# A minibinder on the sheet of a grass HMA domain

The surface covered by this minibinder was a face of β-strands, mixing exposed hydrophobic side chains with charged ones, on an HMA domain-containing protein from the grass family, Poaceae.

Target sequence: MDYRQFYCMTLRMSIDCNGCYQKIRRALLQMQELESHLIDRKHGRVSVWGAFSPQDVAIKIRKRTNRRVEILELREAAGPGGGDEQGAGGGQMPPN

Starting binder, 64 residues: MSEEEYIRRVAEFFARKMGSEYAEVFERALKSPRLMRSYRDFLEMFREVYPDIWREFEEEMAAQ

This is the structural model for those sequences.
Amino acid sequence: MDYRQFYCMTLRMSIDCNGCYQKIRRALLQMQELESHLIDRKHGRVSVWGAFSPQDVAIKIRKRTNRRVEILELREAAGPGGGDEQGAGGGQMPPN
Amino acid sequence: MSEEEYIRRVAEFFARKMGSEYAEVFERALKSPRLMRSYRDFLEMFREVYPDIWREFEEEMAAQ
């Protein structure tokens, strides 16, 4: 089981065609650290959810898709043992 | 309402407004204990990324 910090991250990426979509989809499905993903072609965004290193995932996606990647939003999420003992959840933080 | 039912309503709404692939991400959350613990953080990120859609969801939930 992966014990790294849990994150939610949204990337800006160009997704102009079905071939681009499928390349991005294949890259995400090969990444075991991603628990879930969402490819939003309409707005050119890719959201990922899981226990990962944000920069490492962004780099992997760029390398595997040969497309520019920009991190739009990054949020720490509640993970194993991190914030549960307080009842408020460890990922609850004020907006930056 | 249970957290599982809340997430189903989120999935149903986002599928209607943005497409069926949005339901898949929330349905995966229902199947993952790790994601269920963090679903509030995931939703908070979506509020920042999709504020107009999220506001519509909250209005619809209040009307029910």

At the start, the binder's second helix lay along target Ser36, Leu38 and Asp40. Its third helix met Phe6, and its fourth crossed Cys8 and Trp49 to reach Arg75. Each candidate carried one or more replacements and was compared with the template, the best design so far. All structures and outcomes were computed, and no experiment backed them.

## Along the strands and their edges

The first candidate, R28T, A29Q, R37L and V49D, scored far below the template. Binder Arg28 had rested against target Ser36, and Val49 against Thr10 and Arg45, but now the model could not place the binder reliably. No single replacement could be blamed.

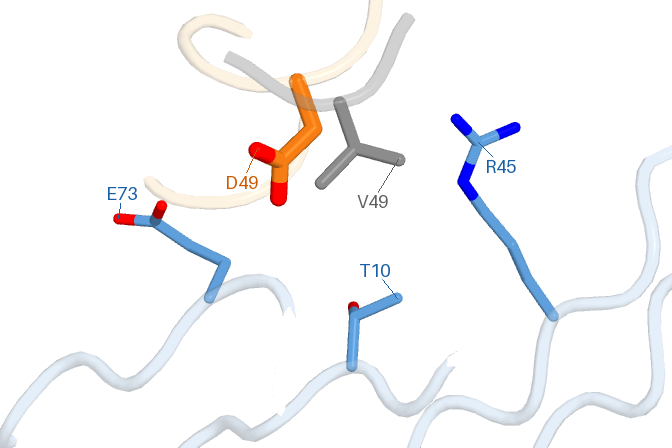
V49D overlaid on the earlier pose near target Thr10 and Arg45, with the old side chain gray, the new one orange and target residues blue. In every panel, a dashed line is a polar contact in that particular model; the description keeps to bonds found in a majority of the models.

E21Y was predicted to be harmful. Binder Glu21 had only grazed target Leu38 and Ile39, and with tyrosine the binding position became uncertain. So slight a contact offered little explanation.

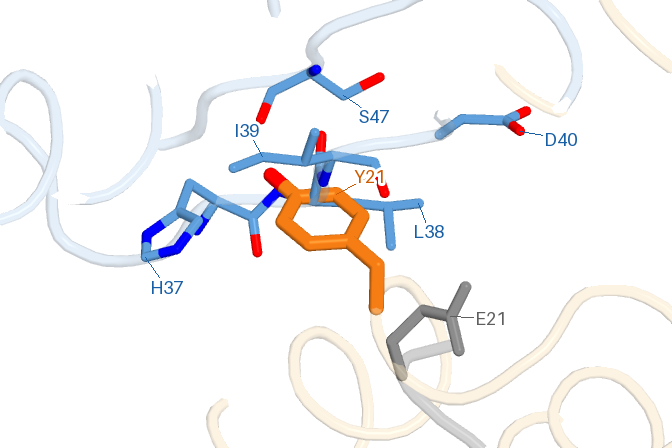
E21Y overlaid on the earlier pose, with target Leu38, Ile39 and Asp40.

With Y39Q, the modelled interaction got weaker. Binder Tyr39 had been at the fringe of target Trp49, and the glutamine version found no dependable placement. Perhaps this position needed some hydrophobic bulk.

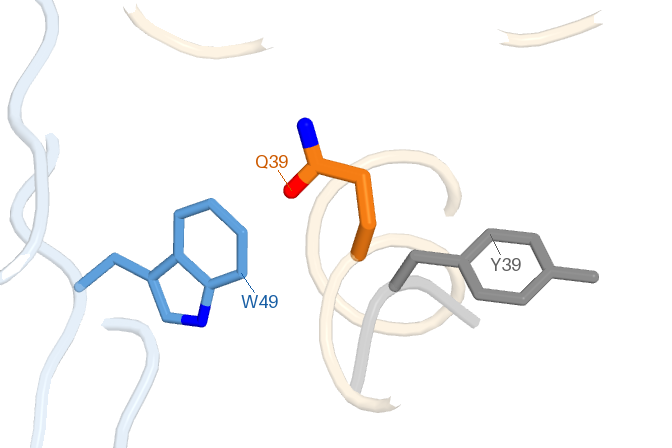
Y39Q with target Trp49.

S32A, S38Y, D41G and F42L together scored below the template. Binder Ser32 had hydrogen-bonded to target Glu35, Asp41 to the Ala78 backbone, and Phe42 had covered Cys8 and Trp49. Losing either polar group or the ring might have caused the uncertain docking that followed.

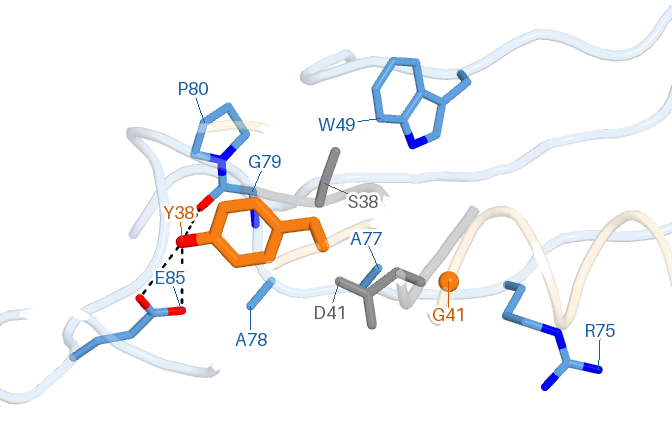
S38Y and D41G with target Trp49, Ala77 and Ala78.

R37M was predicted to bind far more weakly. Binder Arg37, in the third helix, had merely brushed target Ala78, yet methionine left the complex poorly defined. The contacts did not account for this.

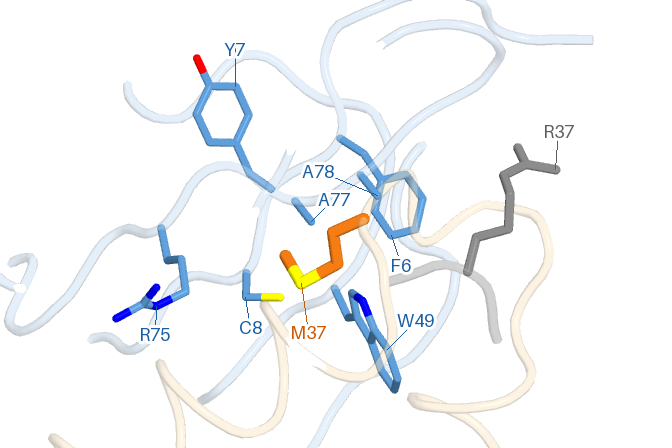
R37M overlaid on the earlier pose, with target Phe6, Trp49 and Ala78.

## Around target Trp49 and Leu38

M45N was predicted to be harmless, though no improvement. Binder Met45 had lain against target Cys8, Met9 and Glu73. In a shifted pose, asparagine kept Cys8 and hydrogen-bonded to Trp49, while binder Arg28 reached His37 but neared the like-charged Arg25. Gains and losses may have cancelled, and the template stayed.

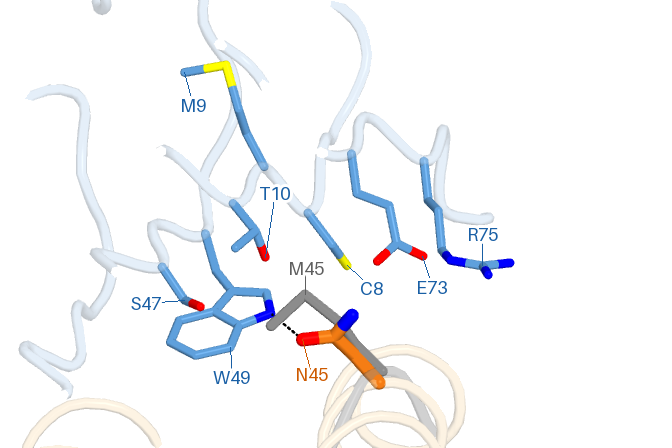
M45N with target Cys8, Met9, Trp49 and Glu73.

F42Y scored below the template. Like the phenylalanine, the binder's tyrosine sat on target Cys8 and Trp49, and it added Ser47, while binder Arg34 reached Pro80. Extra contact did not help, possibly because a hydroxyl is costly to bury without a hydrogen-bond partner.

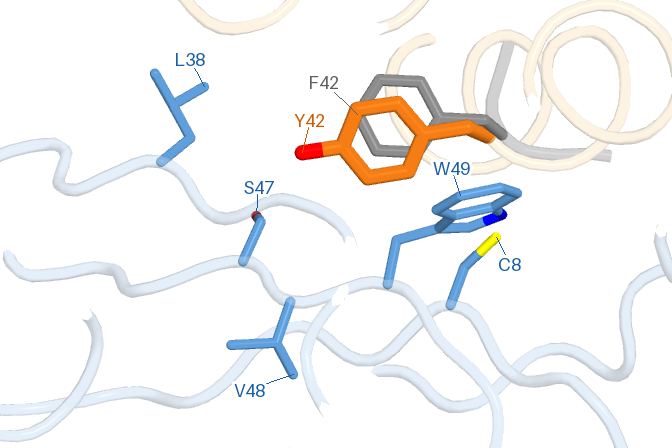
F42Y with target Cys8, Ser47 and Trp49.

The modelled interaction weakened with Y22L, V25Y, A29L and D41E. Binder Tyr22 had touched target Leu38 and hydrogen-bonded to Asp40, with Val25 also on Leu38. Leucine cannot make that bond, and a tyrosine at 25 may have crowded the site, but without a trustworthy pose these remained guesses.

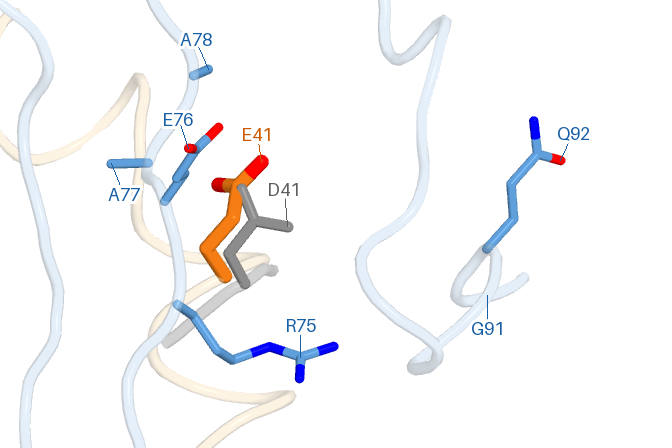
D41E with target Arg75, Glu76, Ala77 and Ala78.

M18A, Y22I, R28M and M45L were predicted to be very harmful as a set, and no clear binding arrangement emerged. The hydroxyl that bonded to target Asp40 was again gone, and the side chains meeting Ser36 and Cys8 had changed too, so the cause could not be isolated.

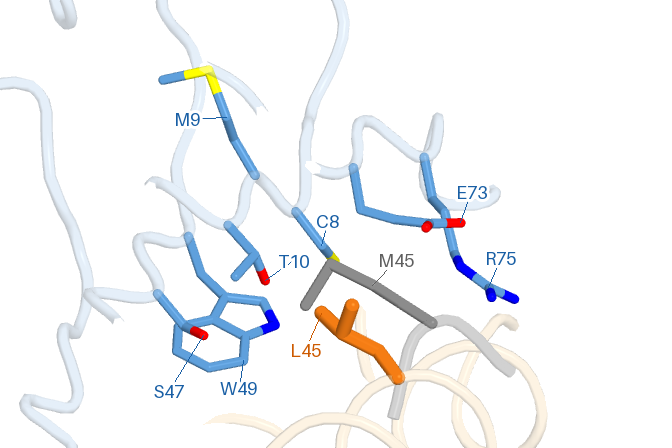
M45L with target Cys8, Met9 and Glu73.

## Between target Phe6 and the C-terminal stretch

The candidate with E21S, R34F, L35F and E44M was predicted to bind more weakly. As the pose moved, binder Phe34 kept target Phe6 and added Glu35 and Pro80, and Met44 settled against Arg75 and Pro94. At binder position 35, however, leucine had touched Phe6, Glu35 and Trp49, whereas phenylalanine kept only Trp49. The ring may have fitted this junction poorly.

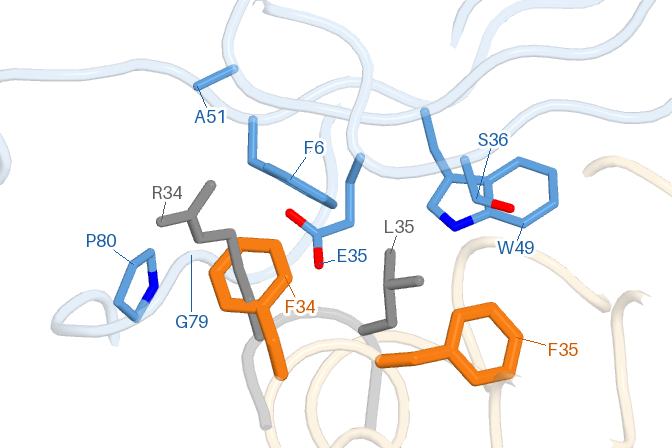
R34F and L35F with target Phe6, Glu35, Trp49 and Pro80.

Y39I scored level with the template and was not kept. The binder traded a glancing contact with target Trp49 for one with Met93, and its Arg34 met Pro80. Set beside the glutamine result, this suggested that hydrophobic character mattered more here than a ring.

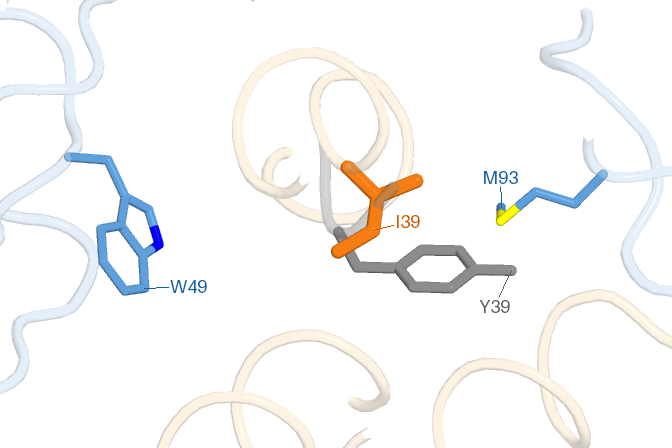
Y39I with target Trp49 and Met93.

On its own, R37L scored far below the template. Like methionine, leucine replaced a marginal contact with target Ala78 and left the docking unresolved. The binder's arginine may have mattered through its charge or its role in the fold. This replacement could also have been enough to sink the first candidate.

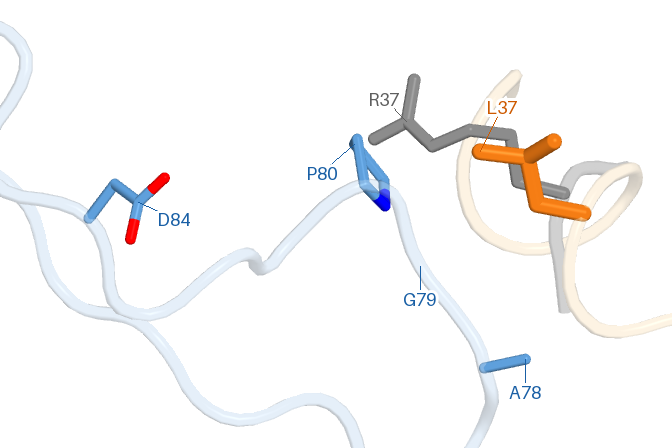
R37L with target Ala78, Gly79 and Pro80.

R28Q, A29D, Y39K and F46L made the modelled interaction much weaker, with no credible placement. Binder Arg28 had met target Ser36 and Phe46 had met Leu38. Shortening those side chains, or introducing charges at 29 and 39, could each have contributed.

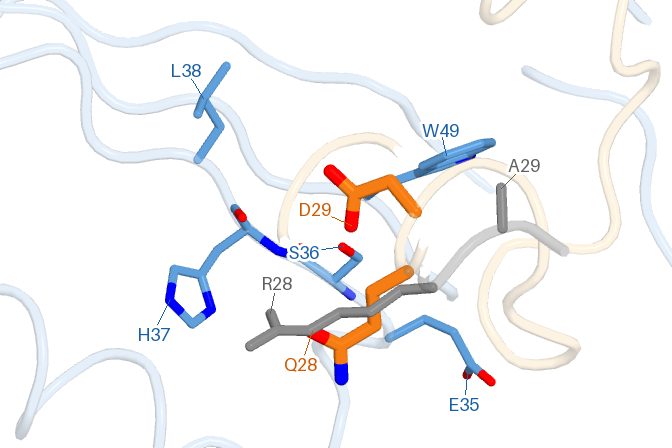
R28Q and A29D overlaid on the earlier pose, with target Ser36, His37 and Leu38.

## Near target Glu76 and Arg25

D41K was predicted to bind far more tightly, and it became the template. Binder Asp41 had touched target Ala77 and hydrogen-bonded to the Ala78 backbone. Lysine kept Ala77 and formed a salt bridge with Glu76, so a long, positive side chain apparently suited this acidic neighbor better. The pose also shifted, bringing binder Glu24 and Arg28 against His37, and Tyr39 against Met93. Some of the benefit may have come from that repositioning.

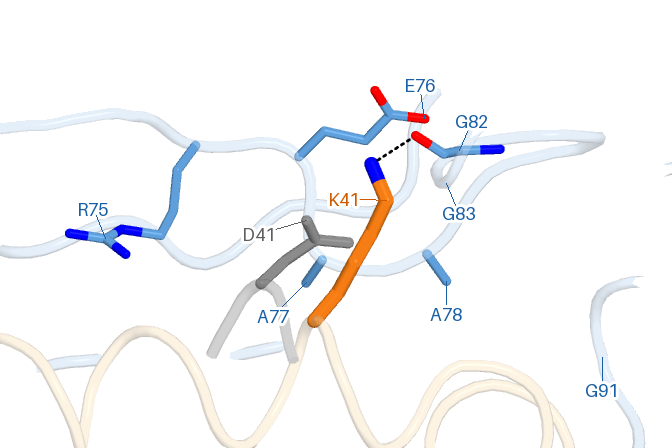
D41K with target Glu76, Ala77 and Ala78.

S38F, R40Y, F42M and E44D scored far below this new template. Binder Ser38 had sat against target Ala78 and Phe42 against Trp49, while Arg40 and Glu44 were peripheral. Crowding at 38 or losing the ring at 42 might have mattered, but the model gave no reliable complex to inspect.

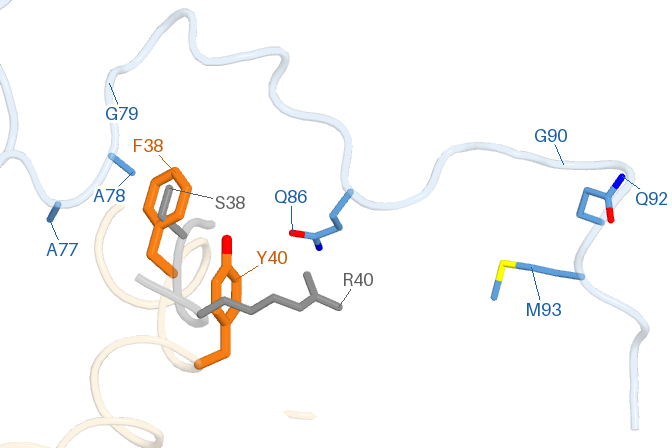
S38F and R40Y with target Ala78, Gln92 and Met93.

E24Q was predicted to be very harmful. Binder Glu24 had formed a salt bridge with target Arg25 and a hydrogen bond with His37, whereas glutamine only skimmed Ser36. The pose moved, and binder Arg28 lost Leu29 and its hydrogen bonds to His37 and the Leu34 backbone. Since the two side chains are nearly the same size, the negative charge probably anchored this whole patch.

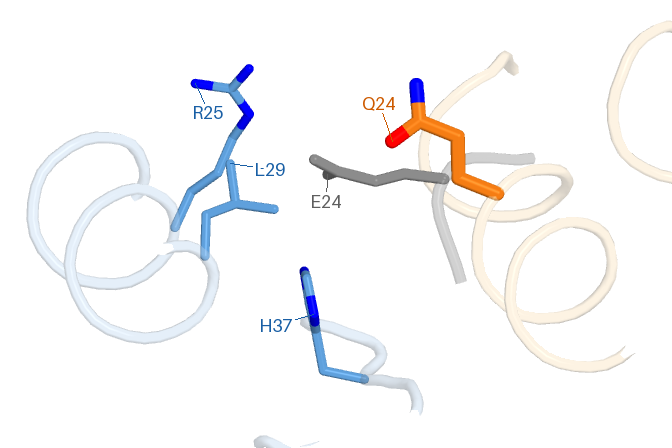
E24Q with target Arg25, Leu29 and His37.

## The target's tail and the binder's periphery

With E3R, L35I, Y39W and M45Q, the modelled interaction got stronger, and all four were carried into the template. Binder Trp39 extended the tyrosine's contact with target Met93 to Pro94, as a broader ring might. Ile35 retained Phe6 and Trp49, Gln45 kept Cys8 and Arg75 but left Trp49, and Arg3 only brushed Pro94. In the adjusted pose, binder Arg40 hydrogen-bonded to the Pro94 backbone and Glu24 nestled against Arg25, while Arg28 lost His37. The credit belonged to the group.

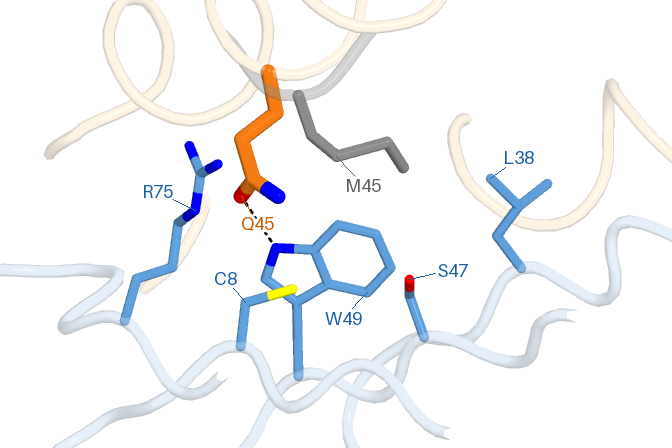
M45Q with target Cys8, Trp49 and Arg75.

L30Y left the predicted binding about the same and was not adopted. Neither side chain made lasting contact with the target. Elsewhere, binder Trp39 gained a hydrogen bond to target Asn96 and Phe46 touched Leu38, while Tyr22 lost its packing against Asp40.

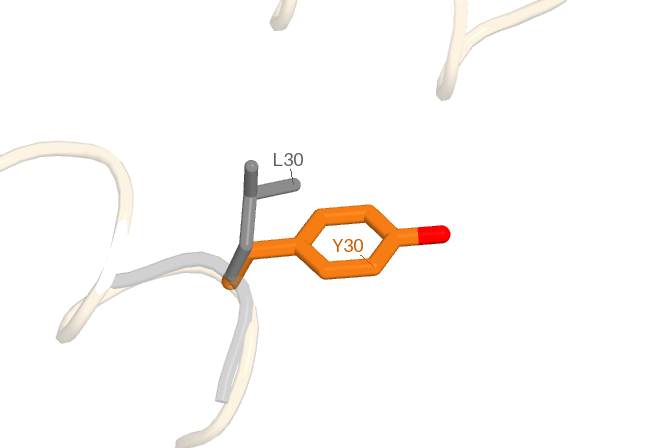
L30Y, with no target residue close enough to be drawn.

A62V scored far below the template. Binder Ala62, in the fifth helix, had scarcely reached target Gln92, and with valine the binder's position became doubtful. Valine is less comfortable in a helix, but the contacts themselves gave no explanation.

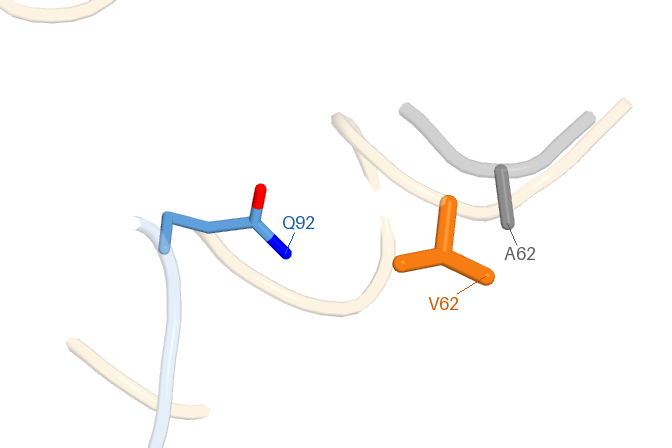
A62V with target Gln92.

## The interface as a whole

The best design carried E3R, L35I, Y39W, D41K and M45Q. It scored far above the start, with a confidently predicted interface.

Final binder: MSREEYIRRVAEFFARKMGSEYAEVFERALKSPRIMRSWRKFLEQFREVYPDIWREFEEEMAAQ

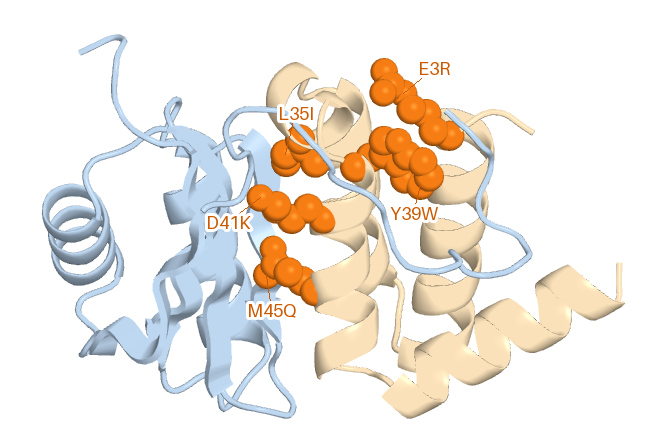
The final complex, with the target pale blue, the binder pale orange and the side chains that differ from the start as orange spheres.

The predictions favored a hydrophobic center on the target's sheet. Binder Val25, Ile35, Phe42 and Phe46 gathered on target Trp49, with Ile35 also meeting Phe6. Tyrosines at binder positions 22 and 50 covered Leu38 and hydrogen-bonded to Asp40. Position 39 did best with hydrophobic side chains, and its tryptophan lay on the target's Met93 and Pro94, while 45 accepted a polar amide.

Around that center, the predictions favored matched charges and hydrogen bonds: binder Glu24 facing target Arg25, Glu48 facing Arg75, Ser32 bonding to Glu35, and Arg28 to the backbone of Leu34 and Glu35. Single replacements gave the clearest support to glutamate at 24 and lysine at 41, although in the final model Lys41 rested on Ala77 without its earlier salt bridge to Glu76.

The changes to avoid, by these predictions, were neutralizing binder Glu24, adding a hydroxyl to Phe42, putting glutamine at 39 and making Arg37 hydrophobic. Tyrosine at 21 and valine at 62 were also disfavored, so a position with little target contact was not necessarily free to change.